A methionine on one of the target's helices is the landmark of this site: the starting nanobody gathers several aromatic side chains around it. The target is an anti-sigma factor antagonist from Bacillota, possibly a single domain of the protein.

Target sequence: MENGANYKVRGTVLYALMPKEVDHHSSQEMKLGIAEARGKRKVTRLVFDFSKTDFMDSSGIGMILGRYKEMAAVGGEVFVKDASPRVKKILEMSGIYRIVQSWDGQNEERGR

Starting nanobody: EVQLVESGGGLVQAGGSLRLSCVASGIGLSNRLTAWYRQPPGNERDWVATIVDDFTLYADSVKGRFTVSRDNAKNTLYLQMNSLEPEDTATYYCWDARNFIWGQGTLVTVSS

The two are predicted to dock like this:
Amino acid sequence: MENGANYKVRGTVLYALMPKEVDHHSSQEMKLGIAEARGKRKVTRLVFDFSKTDFMDSSGIGMILGRYKEMAAVGGEVFVKDASPRVKKILEMSGIYRIVQSWDGQNEERGR
Amino acid sequence: EVQLVESGGGLVQAGGSLRLSCVASGIGLSNRLTAWYRQPPGNERDWVATIVDDFTLYADSVKGRFTVSRDNAKNTLYLQMNSLEPEDTATYYCWDARNFIWGQGTLVTVSS
Repeated sequence: MENGANYKVRGTVLYALMPKEVDHHSSQEMKLGIAEARGKRKVTRLVFDFSKTDFMDSSGIGMILGRYKEMAAVGGEVFVKDASPRVKKILEMSGIYRIVQSWDGQNEERGR
Repeated sequence: EVQLVESGGGLVQAGGSLRLSCVASGIGLSNRLTAWYRQPPGNERDWVATIVDDFTLYADSVKGRFTVSRDNAKNTLYLQMNSLEPEDTATYYCWDARNFIWGQGTLVTVSS
């Protein structure tokens, strides 16, 4: 299986599908990939999708915080989707849920 | 071996200030996610503040009163606590996300 990140924009929502391992290297690549996607389209909500992620270190938390500050500067929001118990633990213990929200299917807009 | 040692706790009157220190050995604290937690008597351990890279986060109950900072040359994390309230009485712990380790804690007692 591929271990890279993918980016998809639907309307004004940018979905970042996180890699299998979120570490210093992949976090630096994701900073660039998210910046590129935001440069092409107006993005008001950024969703970090952890459905394929087995592990994340503190570099991942820093990457998310950086994107939160960028999004907040333009009135945007940041969400987390499908974190495993292991990934959720570092998200919880870092306190990051004070500033990001859980993404569920009800947040997605479908033409209305 | 990796160790975190907290110090600086003590008895202080409400409205007073304390500065806690957390000295790390066996690891460097620069660019790491480190957090302060506290455990009030008879209660569970609560998140207080996080520092990672240049980012800081605070629990609502301490925002504006507490400041987390780091001195990389001394490999030390600080928690400056101002305007202390009796509700701040707790054992304070520092936590390192990479090794998932805690210090032994330092007791802060705030008297009315």

All structures and binding effects here are computed estimates that only experiments could confirm. Numbering runs sequentially along each chain, not by an antibody scheme. Every edit is to the binder and is compared with the baseline, the best design so far.

At the start, binder W95, F100 and W102 pack against that methionine, target M93, while binder Y37 hydrogen-bonds to its backbone.

## Design 1: L33S

Binder L33, in CDR1, rests against target S58, I61 and S94. Replacing it with serine is predicted to be damaging. The model no longer places the binder with confidence, so new contacts cannot be read. A small polar side chain probably cannot replace leucine's nonpolar packing.

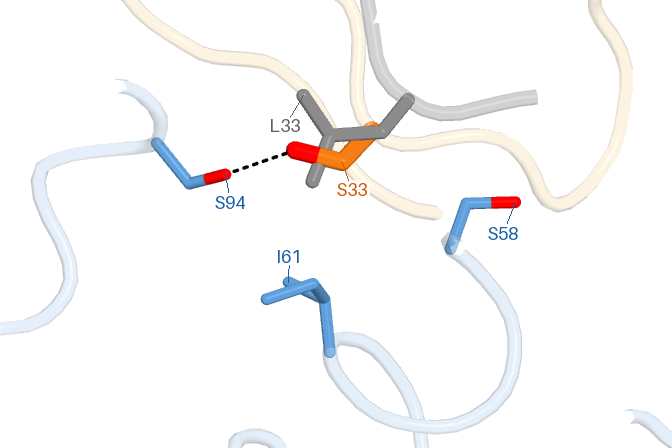
L33S beside target S58, I61 and S94, with the old side chain in gray, the new one in orange and target residues in blue. Each close-up shows one of several predicted models, with close polar atoms joined by dashes; only those that persist from model to model count as bonds in the text.

## Design 2: L33Q

Glutamine takes the place of the same leucine, against target S58, I61 and S94. The modelled interface deteriorates, again with no reliable binding arrangement. Glutamine has the length that serine lacks, but its polar amide likely suits the surface of I61 poorly.

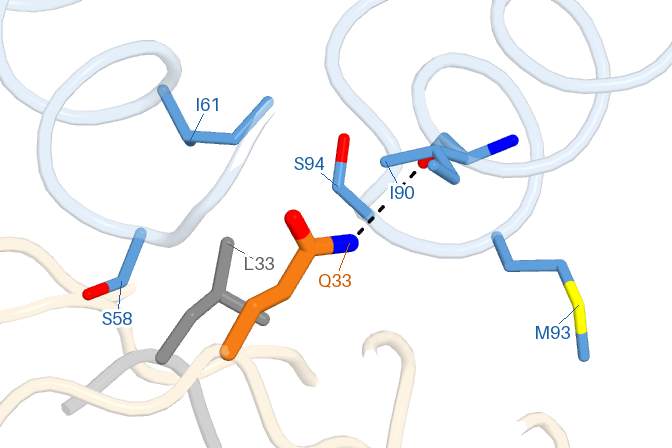
L33Q with target S58, I61, I90, M93 and S94.

## Design 3: D53I

Binder D53, in CDR2, only grazes target G62. Isoleucine here brings a predicted gain, and D53I enters the baseline. The new side chain brushes target S58, S59 and G62. Nearby, binder V52 shifts from G62 to S58 and I61, and binder F55 picks up G62. The benefit may come from removing a charge at the interface edge and letting the loop settle, since I53 itself touches so little.

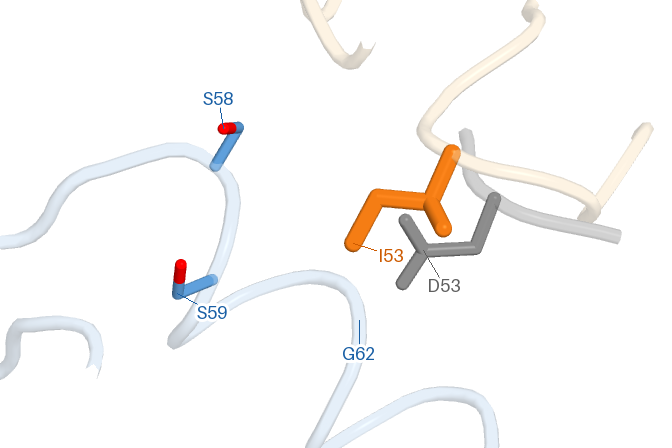
D53I near target S58, S59 and G62.

## Design 4: V52I

This edit adds one carbon to binder V52, which now sits against target S58 and I61. The result is a predicted loss. Isoleucine keeps both partners, but the binder's N31 loses a backbone hydrogen bond to target S58, its F55 leaves G62, and its L57 leaves I96. The extra bulk seems to displace neighbouring contacts.

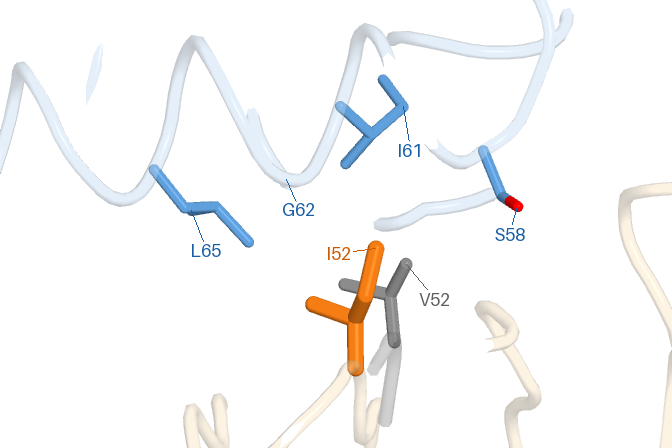
V52I with target S58, I61, G62 and L65.

## Design 5: R98D

The binder's R98, in CDR3, has no steady contact with the target and becomes aspartate. The modelled interface improves greatly, and R98D is carried forward.

D98 packs against target S58 and hydrogen-bonds to both its side chain and its backbone. Binder A97 gains contact with target I90, although V52 lets go of S58 and I61 and the N31 backbone bond disappears. Target S58 lies at the start of a helix, where exposed backbone NH groups often welcome a short acidic side chain. That may explain why aspartate pays off despite the like charge of target D57 nearby.

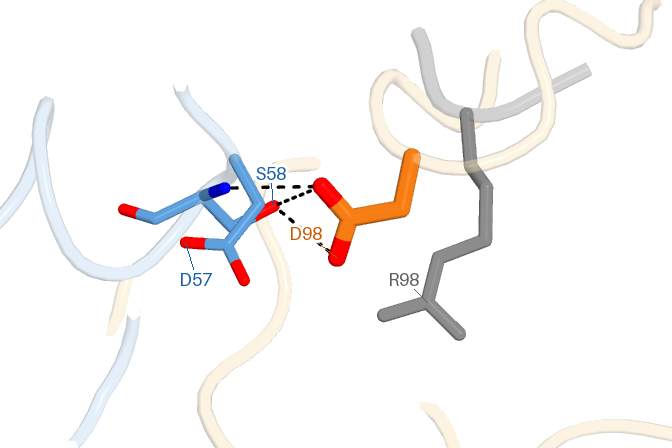
R98D next to target D57 and S58.

## Design 6: N31S

Serine replaces binder N31, a CDR1 residue in only glancing contact with target S58. The edit is predicted to be tolerated, without a gain, so the baseline stays. S31 touches S58 just as lightly, and binder Y37 loses its packing on target M93 at no evident cost. The asparagine side chain apparently contributes little.

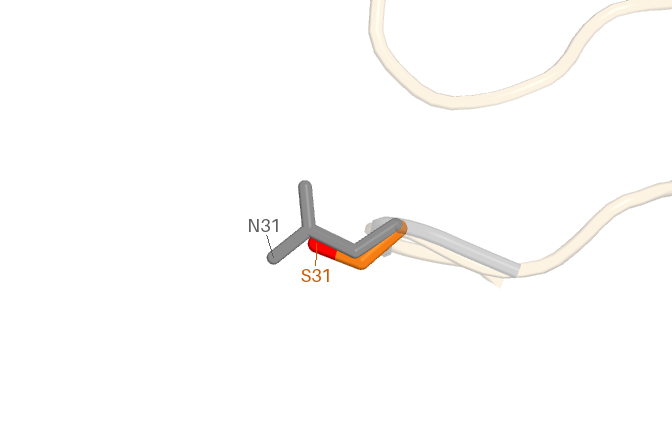
N31S, with no target residue close enough to be drawn.

## Design 7: L33G

Binder L33 packs on target S58, I61 and S94, and its backbone now hydrogen-bonds to S58. Removing the side chain gives a predicted loss. Glycine keeps the backbone bond but none of the packing. Binder W47, V52 and F100 find new contacts while A97 leaves target I90, a rearrangement that seems unable to make up for the missing leucine.

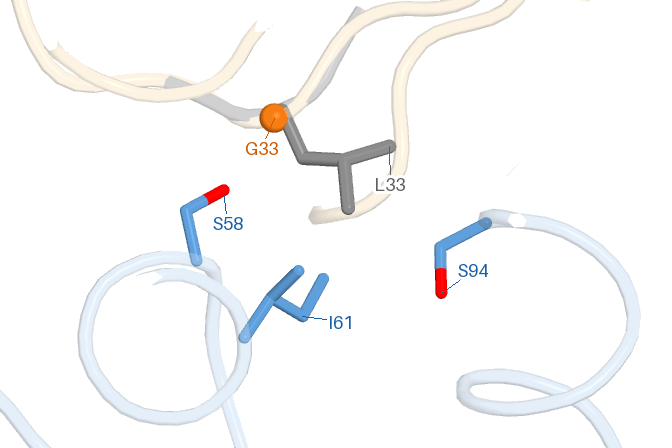
L33G with target S58, I61 and S94.

## Design 8: T50K

Binder T50, in CDR2, lies against target S94 and hydrogen-bonds to its backbone. Lysine is predicted to be severely damaging, and no dependable model of the complex emerges. A long, charged side chain probably cannot fit where threonine makes its short-range bond.

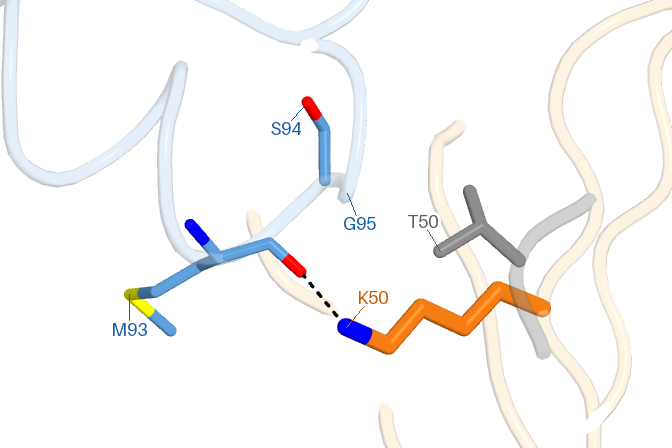
T50K near target M93, S94 and G95.

## Design 9: N31G

Glycine is substituted for binder N31, which skims target S58. The modelled interface is essentially unchanged, and the baseline is kept. G31 makes no steady target contact. Together with the serine result, this suggests that the side chain here is dispensable.

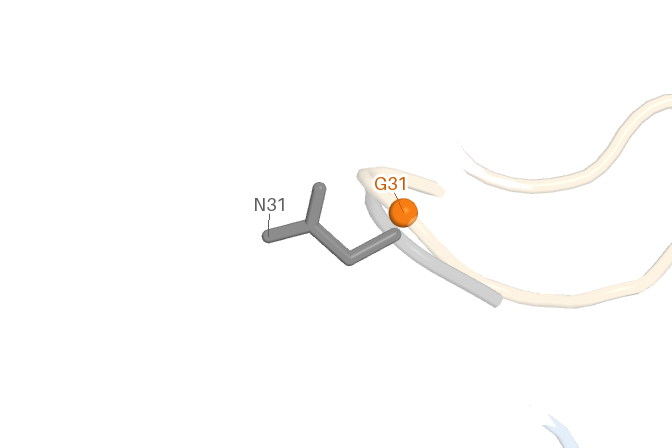
N31G, which has no target residue near enough to show.

## Design 10: F55Y

This edit adds a hydroxyl to binder F55, the CDR2 ring lying across target L65, G66 and K69. It is predicted to be tolerated but no better, so phenylalanine remains. Tyrosine covers the same residues. The shared ring likely does the work, lying flat where glycine leaves the helix surface open.

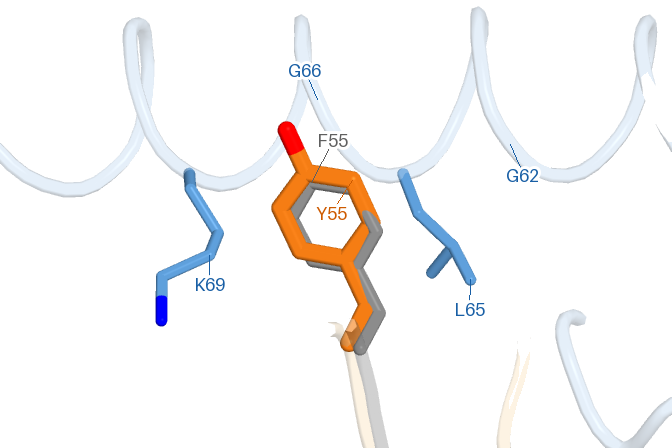
F55Y against target G62, L65, G66 and K69.

## Design 11: L33V

Valine shortens binder L33, which contacts target S58, I61 and S94. The modelled interface deteriorates. V33 retains those partners and the backbone bond to S58, while binder F100 gains target I90 and binder D98 moves away from target D57. These contacts do not readily explain the loss. With serine, glutamine and glycine also predicted to cost binding, the position seems to need leucine's reach and shape as well as its nonpolar character.

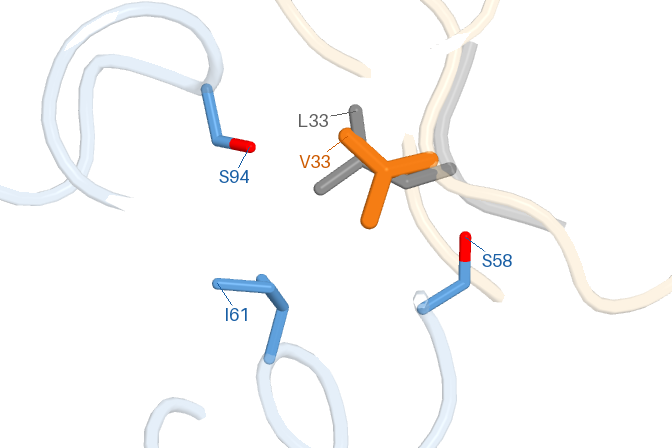
L33V with target S58, I61 and S94.

## Design 12: F55L

Leucine replaces the ring of binder F55 over target L65, G66 and K69. A predicted loss follows. L55 reaches only L65, and binder Y37 stops packing on target M93. A branched aliphatic group probably cannot span the flat patch covered by phenylalanine or tyrosine.

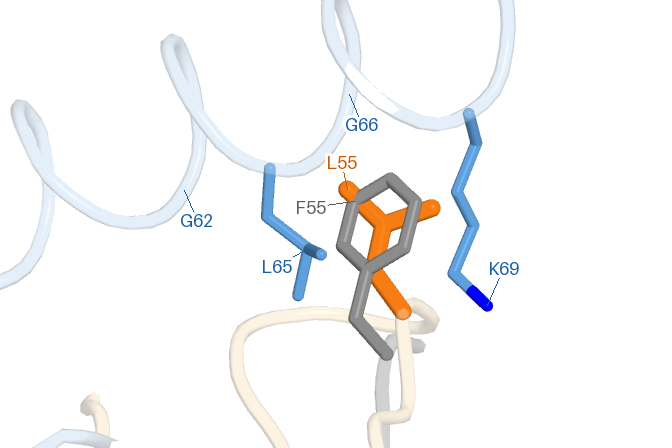
L55's edit, F55L, beside target G62, L65, G66 and K69.

## Design 13: W95V

Binder W95, in CDR3, presses on target M93 and is changed to valine. This is predicted to be damaging. V95 still touches M93, and the binder's A97 joins it there while W47 gains target S94, but binder L57 loses target I99. Valine likely encloses the methionine less fully than a broad indole ring does.

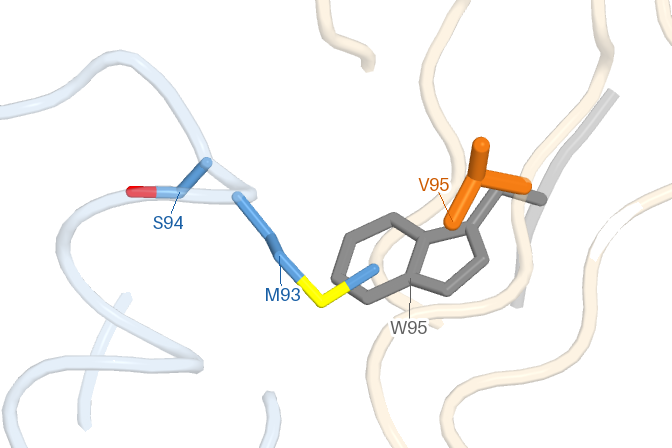
W95V with target M93 and S94.

## Design 14: D98Q

Binder D98, hydrogen-bonded to target S58 and close to target D57, becomes glutamine. The modelled interface deteriorates. Q98 makes only a backbone hydrogen bond to target R86, and binder L33 also loses its packing on S58. New contacts from binder W47 to target S94 and from V52 to I61 do not compensate. Like the original arginine, glutamine fails to engage S58, suggesting that aspartate's bonds are worth more than relief from the neighbouring charge.

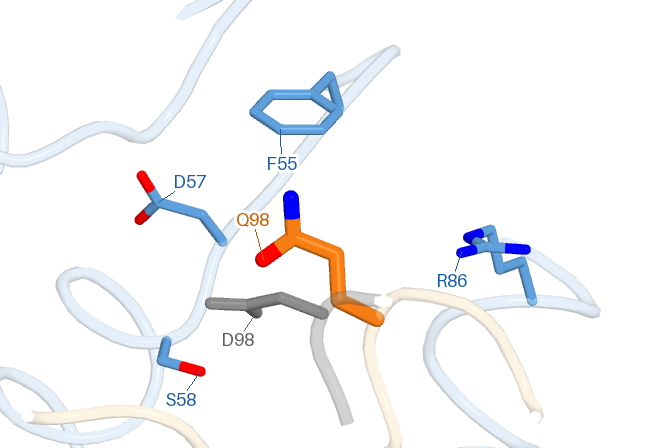
D98Q with target F55, D57, S58 and R86.

## Design 15: F55W

Tryptophan enlarges the ring of binder F55, which covers target L65, G66 and K69. The edit produces a predicted loss. W55 touches the same residues, so the contacts leave the result unexplained. Taken with tyrosine and leucine, it hints that a single six-membered ring fits this patch best.

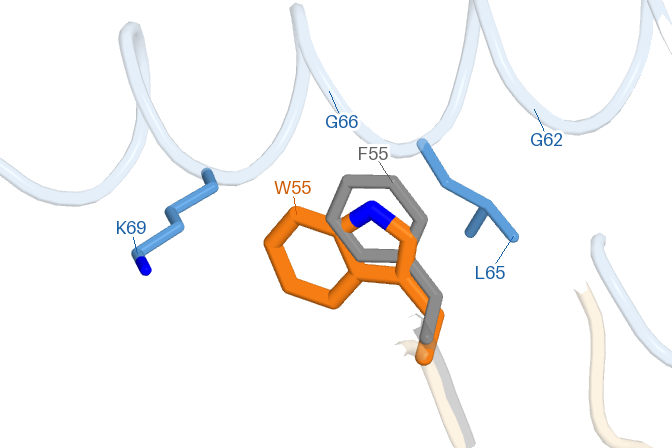
F55W against target G62, L65, G66 and K69.

## Design 16: A97M

Binder A97, in CDR3, touches only target I90. Methionine is predicted to be advantageous, and A97M joins the baseline. M97 keeps I90 and extends to target D57, S58 and I61, while binder D98 now packs on D57 too. The long, flexible side chain probably fills space between two target helices that alanine leaves empty.

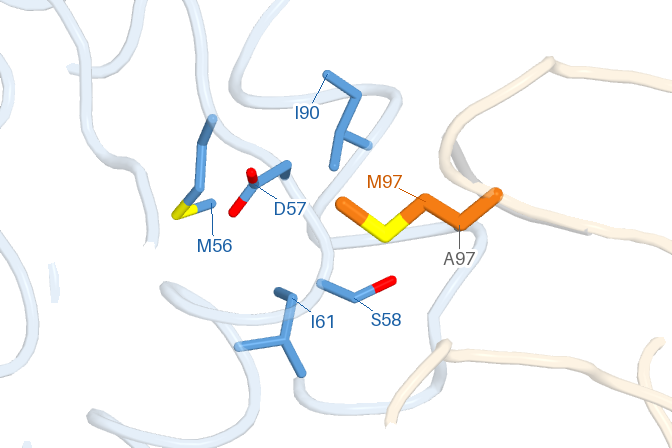
A97M among target M56, D57, S58, I61 and I90.

## What the target wants

The best design overall carries D53I+A97M+R98D. It is predicted to bind far better than the starting nanobody, and its interface is modelled with confidence.

Final nanobody: EVQLVESGGGLVQAGGSLRLSCVASGIGLSNRLTAWYRQPPGNERDWVATIVIDFTLYADSVKGRFTVSRDNAKNTLYLQMNSLEPEDTATYYCWDMDNFIWGQGTLVTVSS

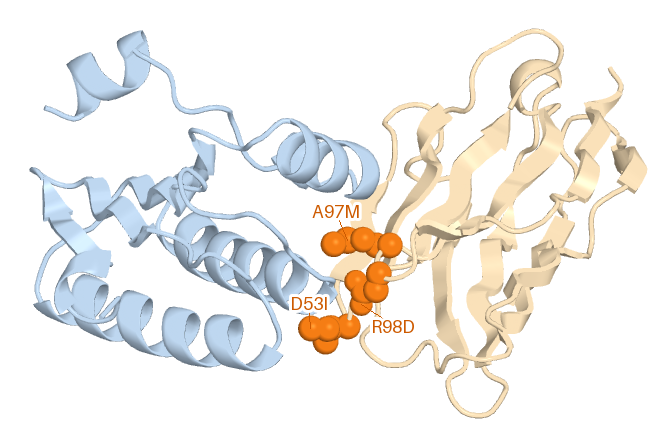
The final complex, with the target in pale blue, the binder in pale orange and the side chains that differ from the start as orange spheres.

The predictions favor a largely nonpolar interface with a few precise hydrogen bonds. Around target S58, I61 and I90, they favor leucine at binder position 33, methionine at 97 and aspartate at 98, where bonding to S58 accompanies the largest predicted gain. Target M93 is best served by keeping binder W95, supported by Y37, F100 and W102, which were not varied.

In the binder's CDR2, the models prefer threonine at 50 for the backbone of target S94, compact valine at 52, and isoleucine over aspartate at 53. Position 55 needs phenylalanine or tyrosine to lie across target L65, G66 and K69. Binder W47 and D60 also meet the target's R98, by packing and a salt bridge respectively, though their importance is untested. Binder position 31 accepts small substitutes.

The predictions argue against smaller or polar residues at binder position 33, lysine at 50, extra bulk at 52, leucine or tryptophan at 55, a small side chain at 95, and longer side chains at 98 that miss target S58.